Mutating a nanobody against an ACT domain-containing protein

The target is an ACT domain-containing protein from an unclassified Phenylobacterium: MADGVLPPAGPARRTFLIEAHPRGDAVLRVLGPFAVQGADIVTIESEQTPARTSIRIEAAGLDAGVAQQLARRLRALPVVIGVGLGWRALA

The starting nanobody, numbered sequentially along its chain, is: DVQLVESGGGLVHPGGSLRLSCAASGRTSSLLTMGWFRQAPGKDREFVAAIILITGSAYYADSVQGRFTISRDNDKNSVYLQMNSLKPEDTAVYYCAARRAGRISLLPEDYDYWGRGTQVTVSS

The two are predicted to dock like this:
């Protein structure tokens, strides 16, 4: 599979890269919007440092428009510094 | 030490395409993630795309989804950014960046090495 292939529209898995302020409950606060949306979370990874919490969430079943709306809602959270939306090339 | 050299920038009309290249040299075996940031006049440097070199996993900013593709050529220690359907708001200096960690970051301060940048201008 070619690296860097553009994602198709449709049910592909989408990756949210989230940088948050370092709070003990940052992951919980970030998960709320996914739960409200009913998103199928496939993986969650986080790393907390004194400077911030970095969170990667992979979700399935989100079309492009819904994923963009979810990213916008995440950016509105006070705990969130930034959100990137992406996908992985197949290995 | 590591050096990153960008190429492929230029002037293009809206709707056009450009392909940026970034060649890494020096102690490149320590690099695990490479990517692109851009800085438009009067704005902060912003994340565009990055790729984890070992797995090929690619990540993109919202603003370029569906239009830009990042790819790698590990034999040449290079990454590329294919930019299609270019818009005036894509006008910026594009910087290649690399880090020794195998995770993507949106924050410029997490990247260990930077190129000099290549200008991309999209105008009618």
């Amino acid at each position: 599979m070619a690296d860097g292939v553009l994602p198709p529209a449709g049910p592909a898995r989408r990756t949210f890269l989230i940088e948050a302020h370092p709070r003990g409950d940052a992951v919980l606060r970030v998960l709320g919007p996914f739960a409200v949306q009913g998103a199928d979370i496939v993986t969650i990874e986080s790393e907390q440092t004194p400077a911030r919490t970095s969170i990667r969430i992979e979700a399935a079943g989100l079309d492009a428009g819904v994923a963009q709306q979810l990213a916008r809602r995440l950016r509105a959270l006070p705990v969130v510094i930034g959100v990137g939306l992406g996908w992985r090339a197949l290995a | 030490d590591v050096q990153l050299v960008e190429s492929g920038g230029g002037l293009v009309h809206p709707g056009g395409s450009l392909r940026l290249s970034c060649a890494a040299s020096g102690r490149t075996s320590s690099l695990l993630t490479m990517g692109w940031f851009r800085q438009a006049p009067g704005k902060d440097r912003e994340f565009v795309a990055a790729i984890i070199l070992i797995t090929g996993s690619a990540y993109y900013a919202d603003s370029v989804q569906g239009r830009f593709t990042i790819s790698r050529d590990n034999d040449k220690n290079s990454v590329y950014l294919q930019m299609n359907s270019l818009k005036p708001e894509d006008t910026a200096v594009y910087y290649c960046a690399a880090r020794r960690a195998g995770r993507i970051s949106l924050l410029p301060e997490d990247y260990d090495y930077w190129g000099r940048g290549t200008q991309v201008t999209v105008s009618s």

All structures and binding effects here are computed estimates, untested by experiment.

If you try I51F in the binder's CDR2, what outcome for binding would you anticipate? Essentially no change is predicted. Neither Ile nor Phe makes steady contact with the target. Elsewhere, binder Asp62 and Arg103 pick up packing on target Leu85 and Glu47, respectively, to no evident benefit. The starting design remains the parent sequence.

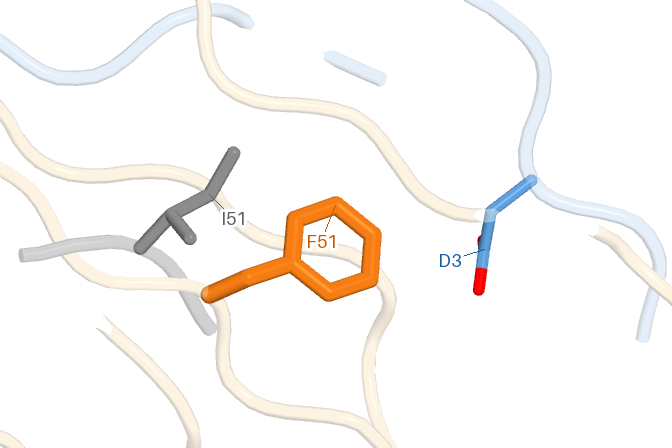
I51F near target Asp3, with the old side chain gray, the new one orange and target residues blue. The close-ups each come from a single predicted structure, whose polar contacts are dashed; a bond that most other predictions lack is treated as absent in the text.

Is binding preserved, improved or reduced following G56P, also in CDR2? Preserved, in the prediction. Gly56 has no steady contact, while the more rigid proline grazes target Ala91. The pose shifts and binder Asp62 loses its salt bridge to target Arg75, apparently at little net cost. The mutation is not kept.

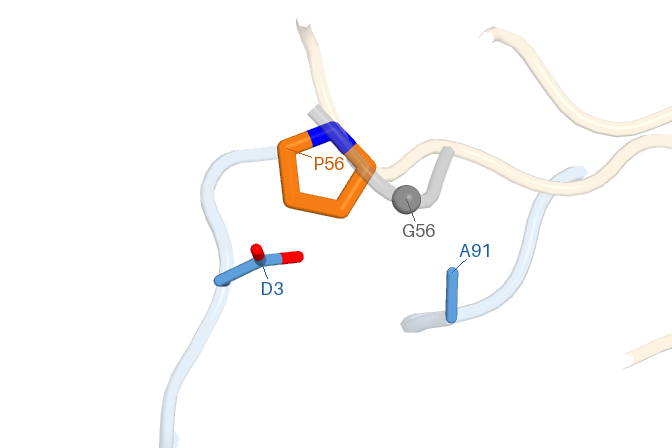
G56P with target Asp3 and Ala91, the old binder laid onto the new pose.

Does S57T, next door, make this a better or a worse binder? Neither; predicted binding stays comparable. Serine and threonine both rest against target Arg88, so the extra methyl group seems to add little. The parent sequence stands.

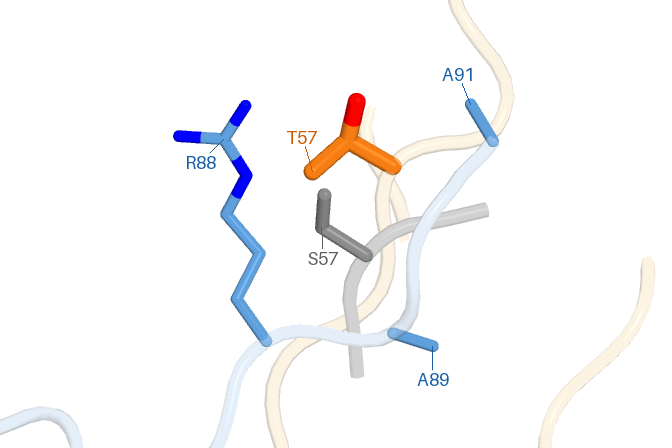
S57T with target Arg88, Ala89 and Ala91.

Would you expect Y59A, further along CDR2, to destabilize the complex? Yes, it is predicted to be less stable. Binder Tyr59 lies against Thr15 and Leu17 on a target strand, and with alanine the model finds no reliable docking. A methyl group probably cannot cover the surface that the ring does, so tyrosine stays.

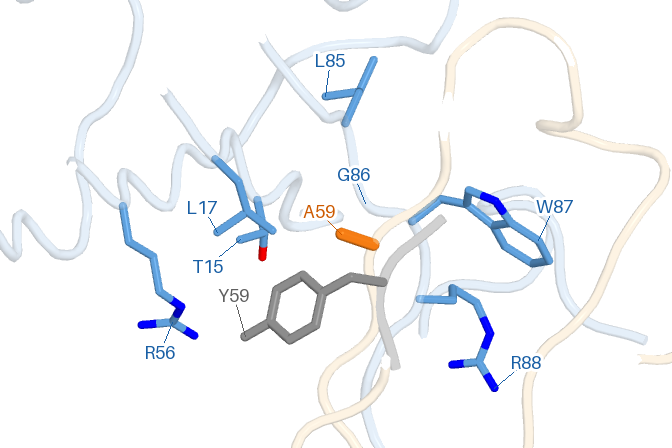
Y59A with target Thr15, Leu17, Arg56 and Leu85 through Arg88.

Will Y59E let the binder engage the target more strongly? No, less strongly, by prediction, and its placement becomes uncertain. Glutamate is longer than alanine, but a charged carboxylate is presumably a poor substitute for an aromatic ring against target Leu17. It is discarded.

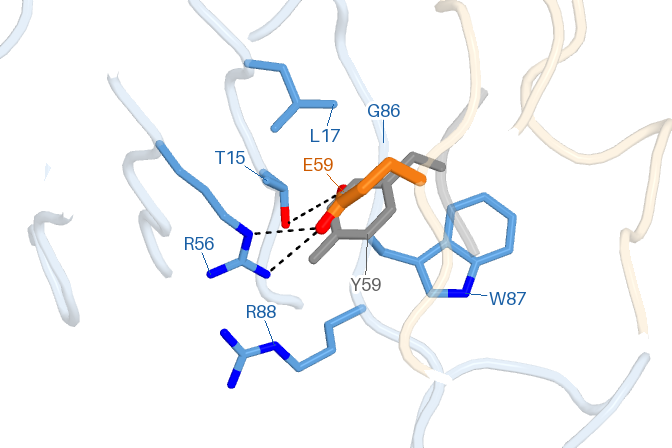
Y59E with target Thr15, Leu17, Arg56 and Gly86 through Arg88.

What would you anticipate from Y59H together with D110Y in CDR3? A decline in predicted binding, with no trustworthy pose. Histidine offers target Thr15 and Leu17 a smaller, more polar ring. Replacing binder Asp110 removes a salt bridge to target Arg52, though also a like charge near target Glu19. Either mutation could be responsible, and neither is kept.

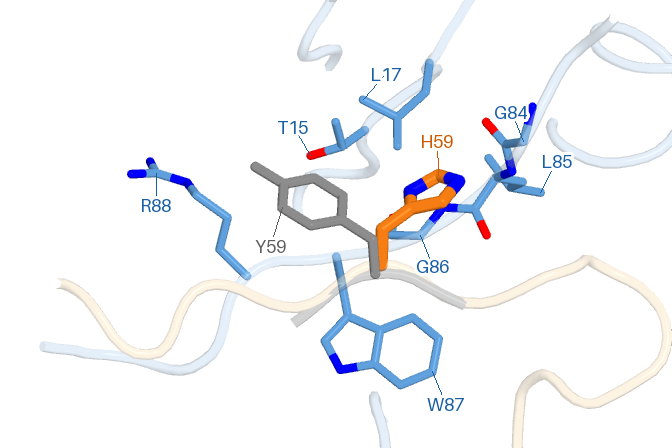
Y59H laid onto the earlier design's pose, with target Thr15, Leu17 and Gly84 through Arg88.

Is binding preserved, improved or reduced following L106A in CDR3? Greatly improved, the model predicts. Leu106 sits against target Gly82, Val83 and Gly84, whereas alanine only brushes target Leu17 and Gly84. How can less contact help? The pose shifts, and binder Ala58 and Tyr60 gain backbone-to-backbone hydrogen bonds with target Ala89 and Trp87, respectively, much as neighboring strands pair in a sheet. Binder Asp62 trades its salt bridge with target Arg75 for one with Arg14, while binder Ser57 and Ile104 give up their packing on target Arg88 and Leu17. The likely lesson is that leucine's bulk holds the nanobody out of a better arrangement. This variant becomes the parent sequence.

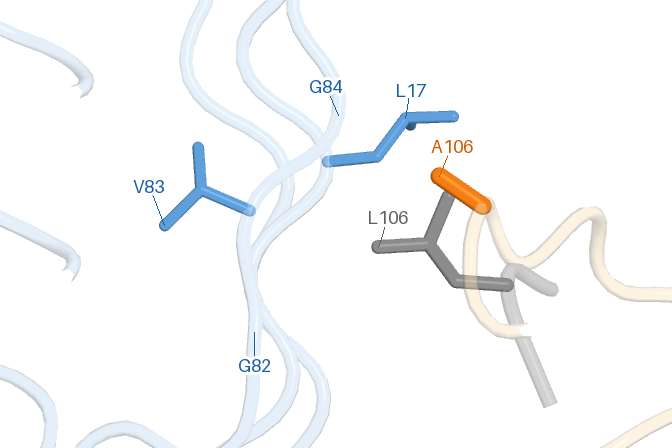
L106A with target Leu17, Gly82, Val83 and Gly84.

Do R99D and L107P, both in CDR3, make a better or a worse binder? A much worse one is predicted, with no convincing docking. Binder Arg99 has no steady target contact, but Leu107 now nestles against target Glu19, Ile81 and Gly82. Proline may lose that packing and constrain the loop, and the charge reversal may disturb the loop indirectly. We cannot separate the two, and both are dropped.

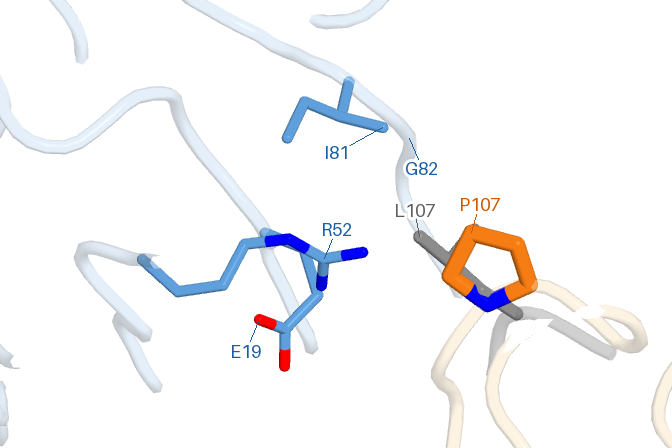
L107P laid onto the earlier design's pose, with target Glu19, Arg52, Ile81 and Gly82.

Would you expect Y59R to destabilize the complex? Yes, severely, according to the model. In this parent sequence, Tyr59 touches target Arg88 as well as Thr15 and Leu17. Arginine yields no dependable pose, plausibly because it removes the aromatic ring and brings positive charge close to Arg88. Tyrosine stays.

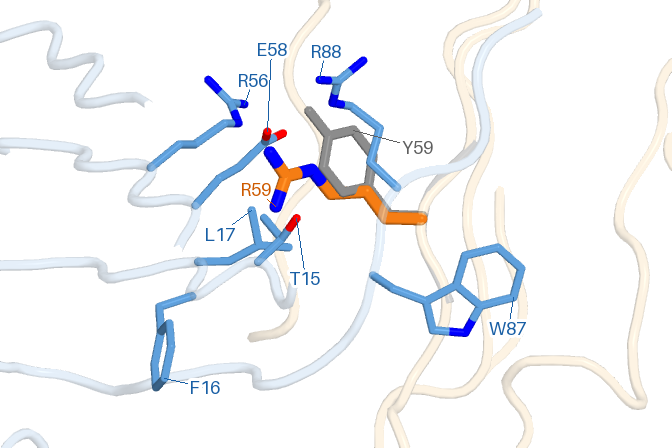
Y59R laid onto the earlier design's pose, with target Thr15, Phe16, Leu17, Arg56, Glu58, Trp87 and Arg88.

Will G56A with S57T let the binder engage more strongly? No, about as strongly, by prediction. Binder position 56 goes from grazing target Ala91 to grazing Ala89 too. Position 57 exchanges light contact with those alanines for packing on target Arg88 and Leu90. This edge of the interface seems tolerant of small changes, and the parent sequence is unchanged.

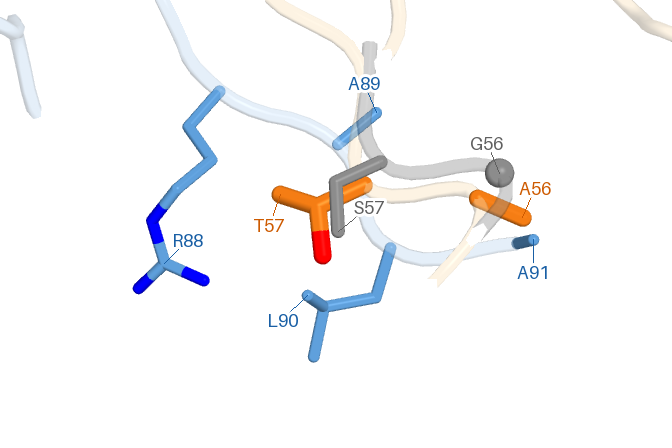
G56A and S57T with target Arg88, Ala89, Leu90 and Ala91.

If you try L107N and D110T in CDR3, what would you anticipate? A steep predicted decline, and no reliable pose. Asparagine puts a polar amide where leucine meets target Glu19, Ile81 and Gly82, and threonine cannot reproduce the salt bridge from binder Asp110 to target Arg52. Either loss might explain the result, and the pair is set aside.

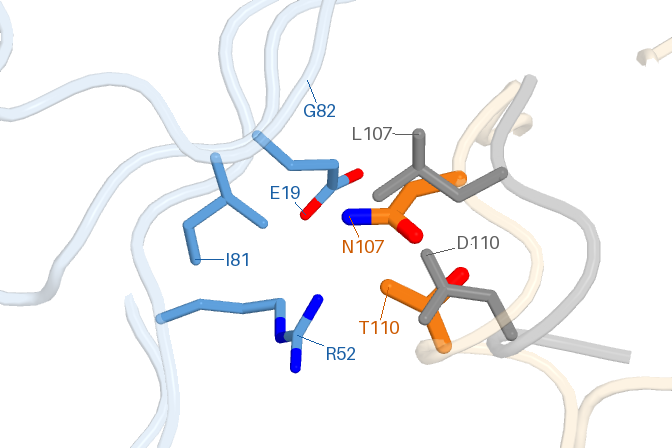
L107N and D110T with target Glu19, Arg52, Ile81 and Gly82.

Is binding preserved, improved or reduced following A106F with L107S? Sharply reduced in the model, which cannot place the binder with confidence. Phenylalanine adds bulk where alanine just reaches target Leu17 and Gly84, while serine removes most of the side chain lying on target Ile81 and its surroundings. Crowding, lost packing or both may be at work. Neither mutation is carried forward.

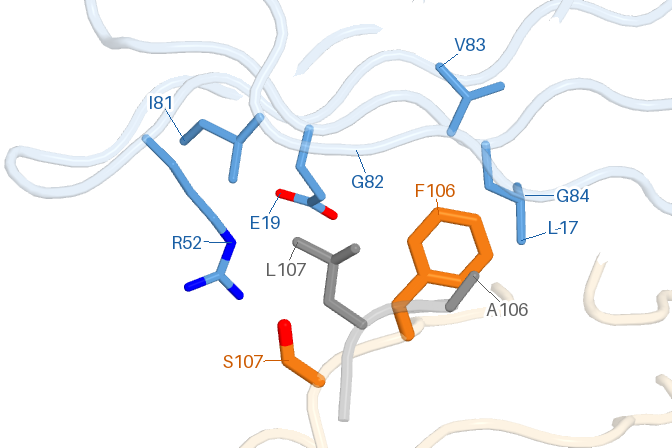
A106F and L107S with target Leu17, Glu19, Arg52 and Ile81 through Gly84.

Do T55I and Y59M in CDR2 make a better or a worse binder? A far worse binder, as computed. Position 55 only skims target Ala91, before and after. Methionine keeps contact with target Thr15 and Leu17 and exchanges Arg88 for Gly86 and Trp87, so the contacts alone hardly explain the drop. Earlier rounds cast suspicion on losing tyrosine's flat ring and hydroxyl, although T55I could contribute. Both are rejected.

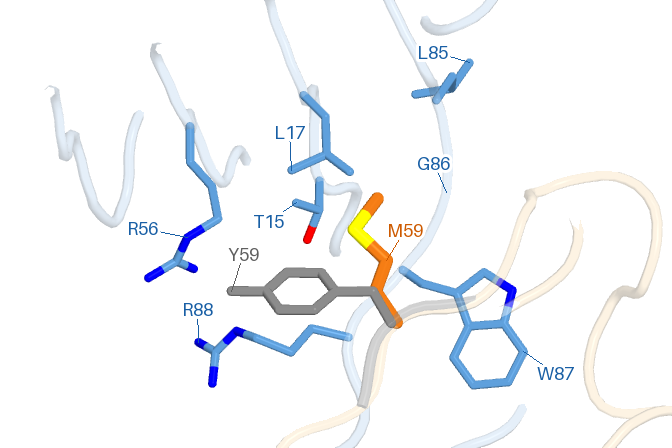
Y59M with target Thr15, Leu17, Arg56 and Leu85 through Arg88.

Would you expect S57W in CDR2 with I104W in CDR3 to destabilize the complex? Yes, a large destabilization is predicted, and the docking becomes doubtful. Binder Ser57 lightly touches target Ala89 and Ala91, and Ile104 has a backbone hydrogen bond with target Arg56. Tryptophan may be too large at one site or both, so the parent sequence stands.

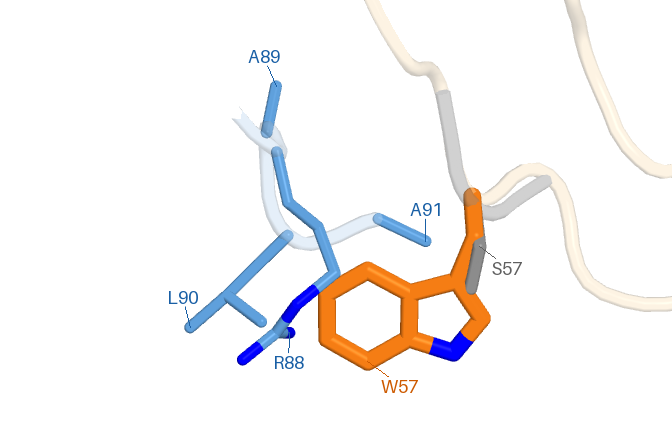
S57W laid onto the earlier design's pose, with target Arg88 through Ala91.

Will Y59Q let the binder engage more strongly? No, far less strongly, the model says, and no credible pose emerges. Glutamine is neutral and can form hydrogen bonds, so charge alone cannot explain this position's sensitivity. Tyrosine's broad fit against target Thr15, Leu17 and Arg88 probably matters, and it is retained.

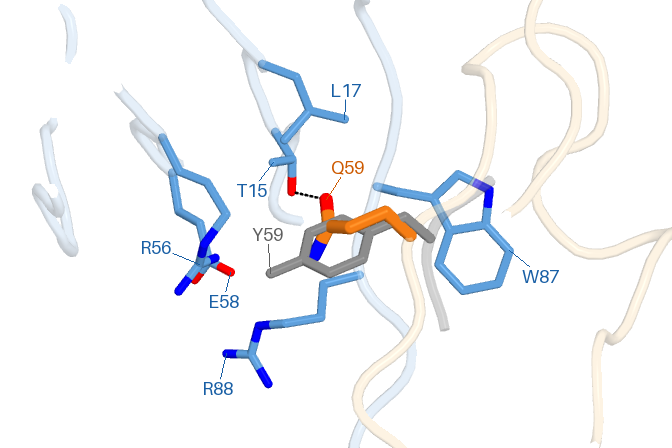
Y59Q with target Thr15, Leu17, Arg56, Glu58, Trp87 and Arg88.

What outcome would you anticipate from Y59K with D110G? A large decline in predicted binding, again without a dependable pose. Lysine replaces the ring beside target Arg88 with a flexible, positive chain, and glycine removes the salt bridge to target Arg52. The individual costs are unknown, and neither is adopted.

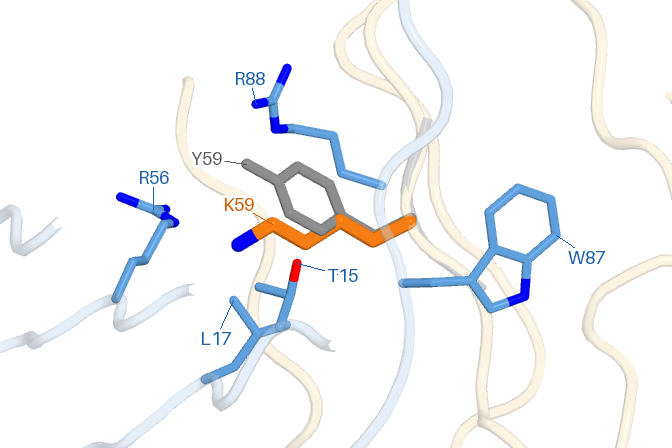
Y59K laid onto the earlier design's pose, with target Thr15, Leu17, Arg56, Trp87 and Arg88.

Is binding preserved, improved or reduced following S57T with S105K in CDR3? Improved, according to the prediction. Binder Ser105 barely reaches target Glu19, but lysine lies against it, forms a salt bridge with it and hydrogen-bonds to target Ser54, despite the like charge of nearby target Arg52. Thr57, like serine, makes only light contacts, now with target Arg88 through Ala91. Binder Arg103 loses its salt bridge to target Glu47 and gains a hydrogen bond to the Ser54 backbone, and binder Ala106 settles onto target Leu17. Since S57T made little difference earlier, lysine is the likelier cause, although it is never tested alone. Both mutations enter the parent sequence.

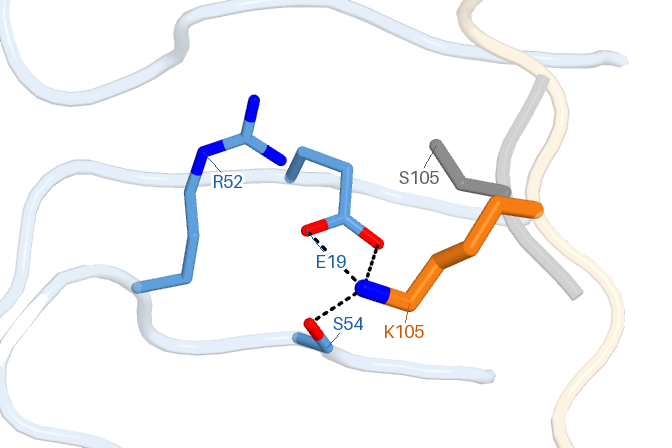
S105K with target Glu19, Arg52 and Ser54.

Do A58M in CDR2 and A106Y in CDR3 make a better or a worse binder? A worse one, by prediction. Met58 keeps the backbone bond to target Ala89 and adds packing on Ala89 and Leu90. Tyr106 touches target Val83 and Gly84 as well as Leu17. Binder Arg103 regains its bridge to target Glu47 but stops packing on Ser54, and binder Leu107 leaves target Gly82. Bulk at 106 may again hinder close seating, though methionine cannot be cleared. Neither is kept.

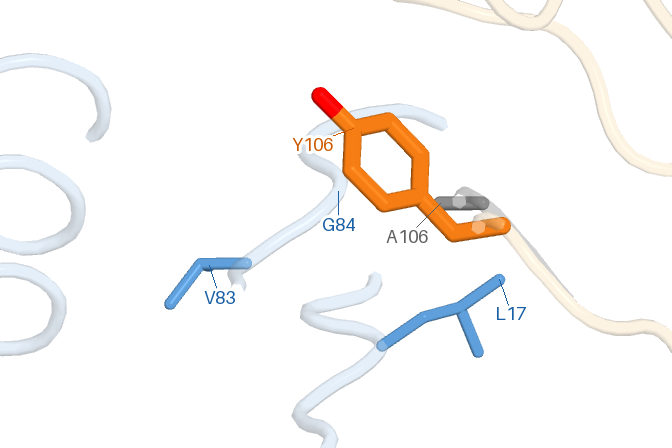
A106Y with target Leu17, Val83 and Gly84.

The best design carries S57T, S105K and L106A, and is predicted to bind far better than the start, with a confidently modeled interface: DVQLVESGGGLVHPGGSLRLSCAASGRTSSLLTMGWFRQAPGKDREFVAAIILITGTAYYADSVQGRFTISRDNDKNSVYLQMNSLKPEDTAVYYCAARRAGRIKALPEDYDYWGRGTQVTVSS

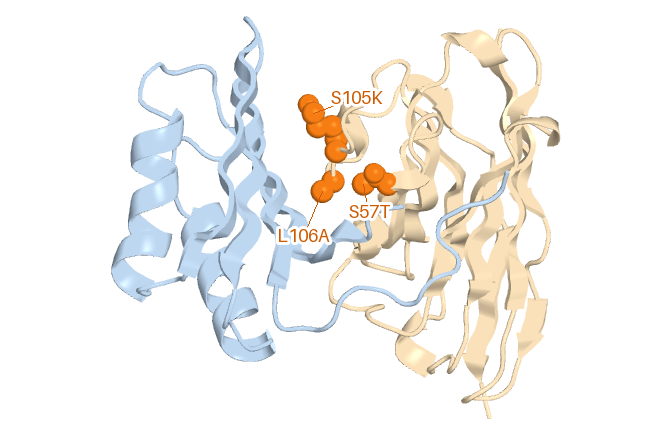
The final complex, target pale blue and binder pale orange, with side chains that differ from the start as orange spheres.

So what does this target want? The predictions favor pairing with its Leu85 to Ala89 strand through the backbones of binder Ala58, Tyr60 and Asp62, with Asp62 also bridging to target Arg14. They favor tyrosine at binder position 59, where it covers target Thr15, Leu17 and Gly86 through Arg88 and hydrogen-bonds to the backbones of Thr15, Gly84 and Gly86. No replacement tried matches it.

In CDR3, they favor a small residue at 106, against target Leu17, and leucine at 107, against target Glu19 and Gly82. Complementary charges surround these: binder Lys105 meets target Glu19, Arg103 meets target Glu45, and Glu109 and Asp110 meet target Arg52. Binder positions 51, 56 and 57 tolerate the modest changes tried. The predictions argue against replacing Tyr59 or adding bulk at 106. Less certainly, since the evidence comes from paired mutations, they also argue against giving up Leu107 or Asp110, or putting tryptophan at 57 and 104.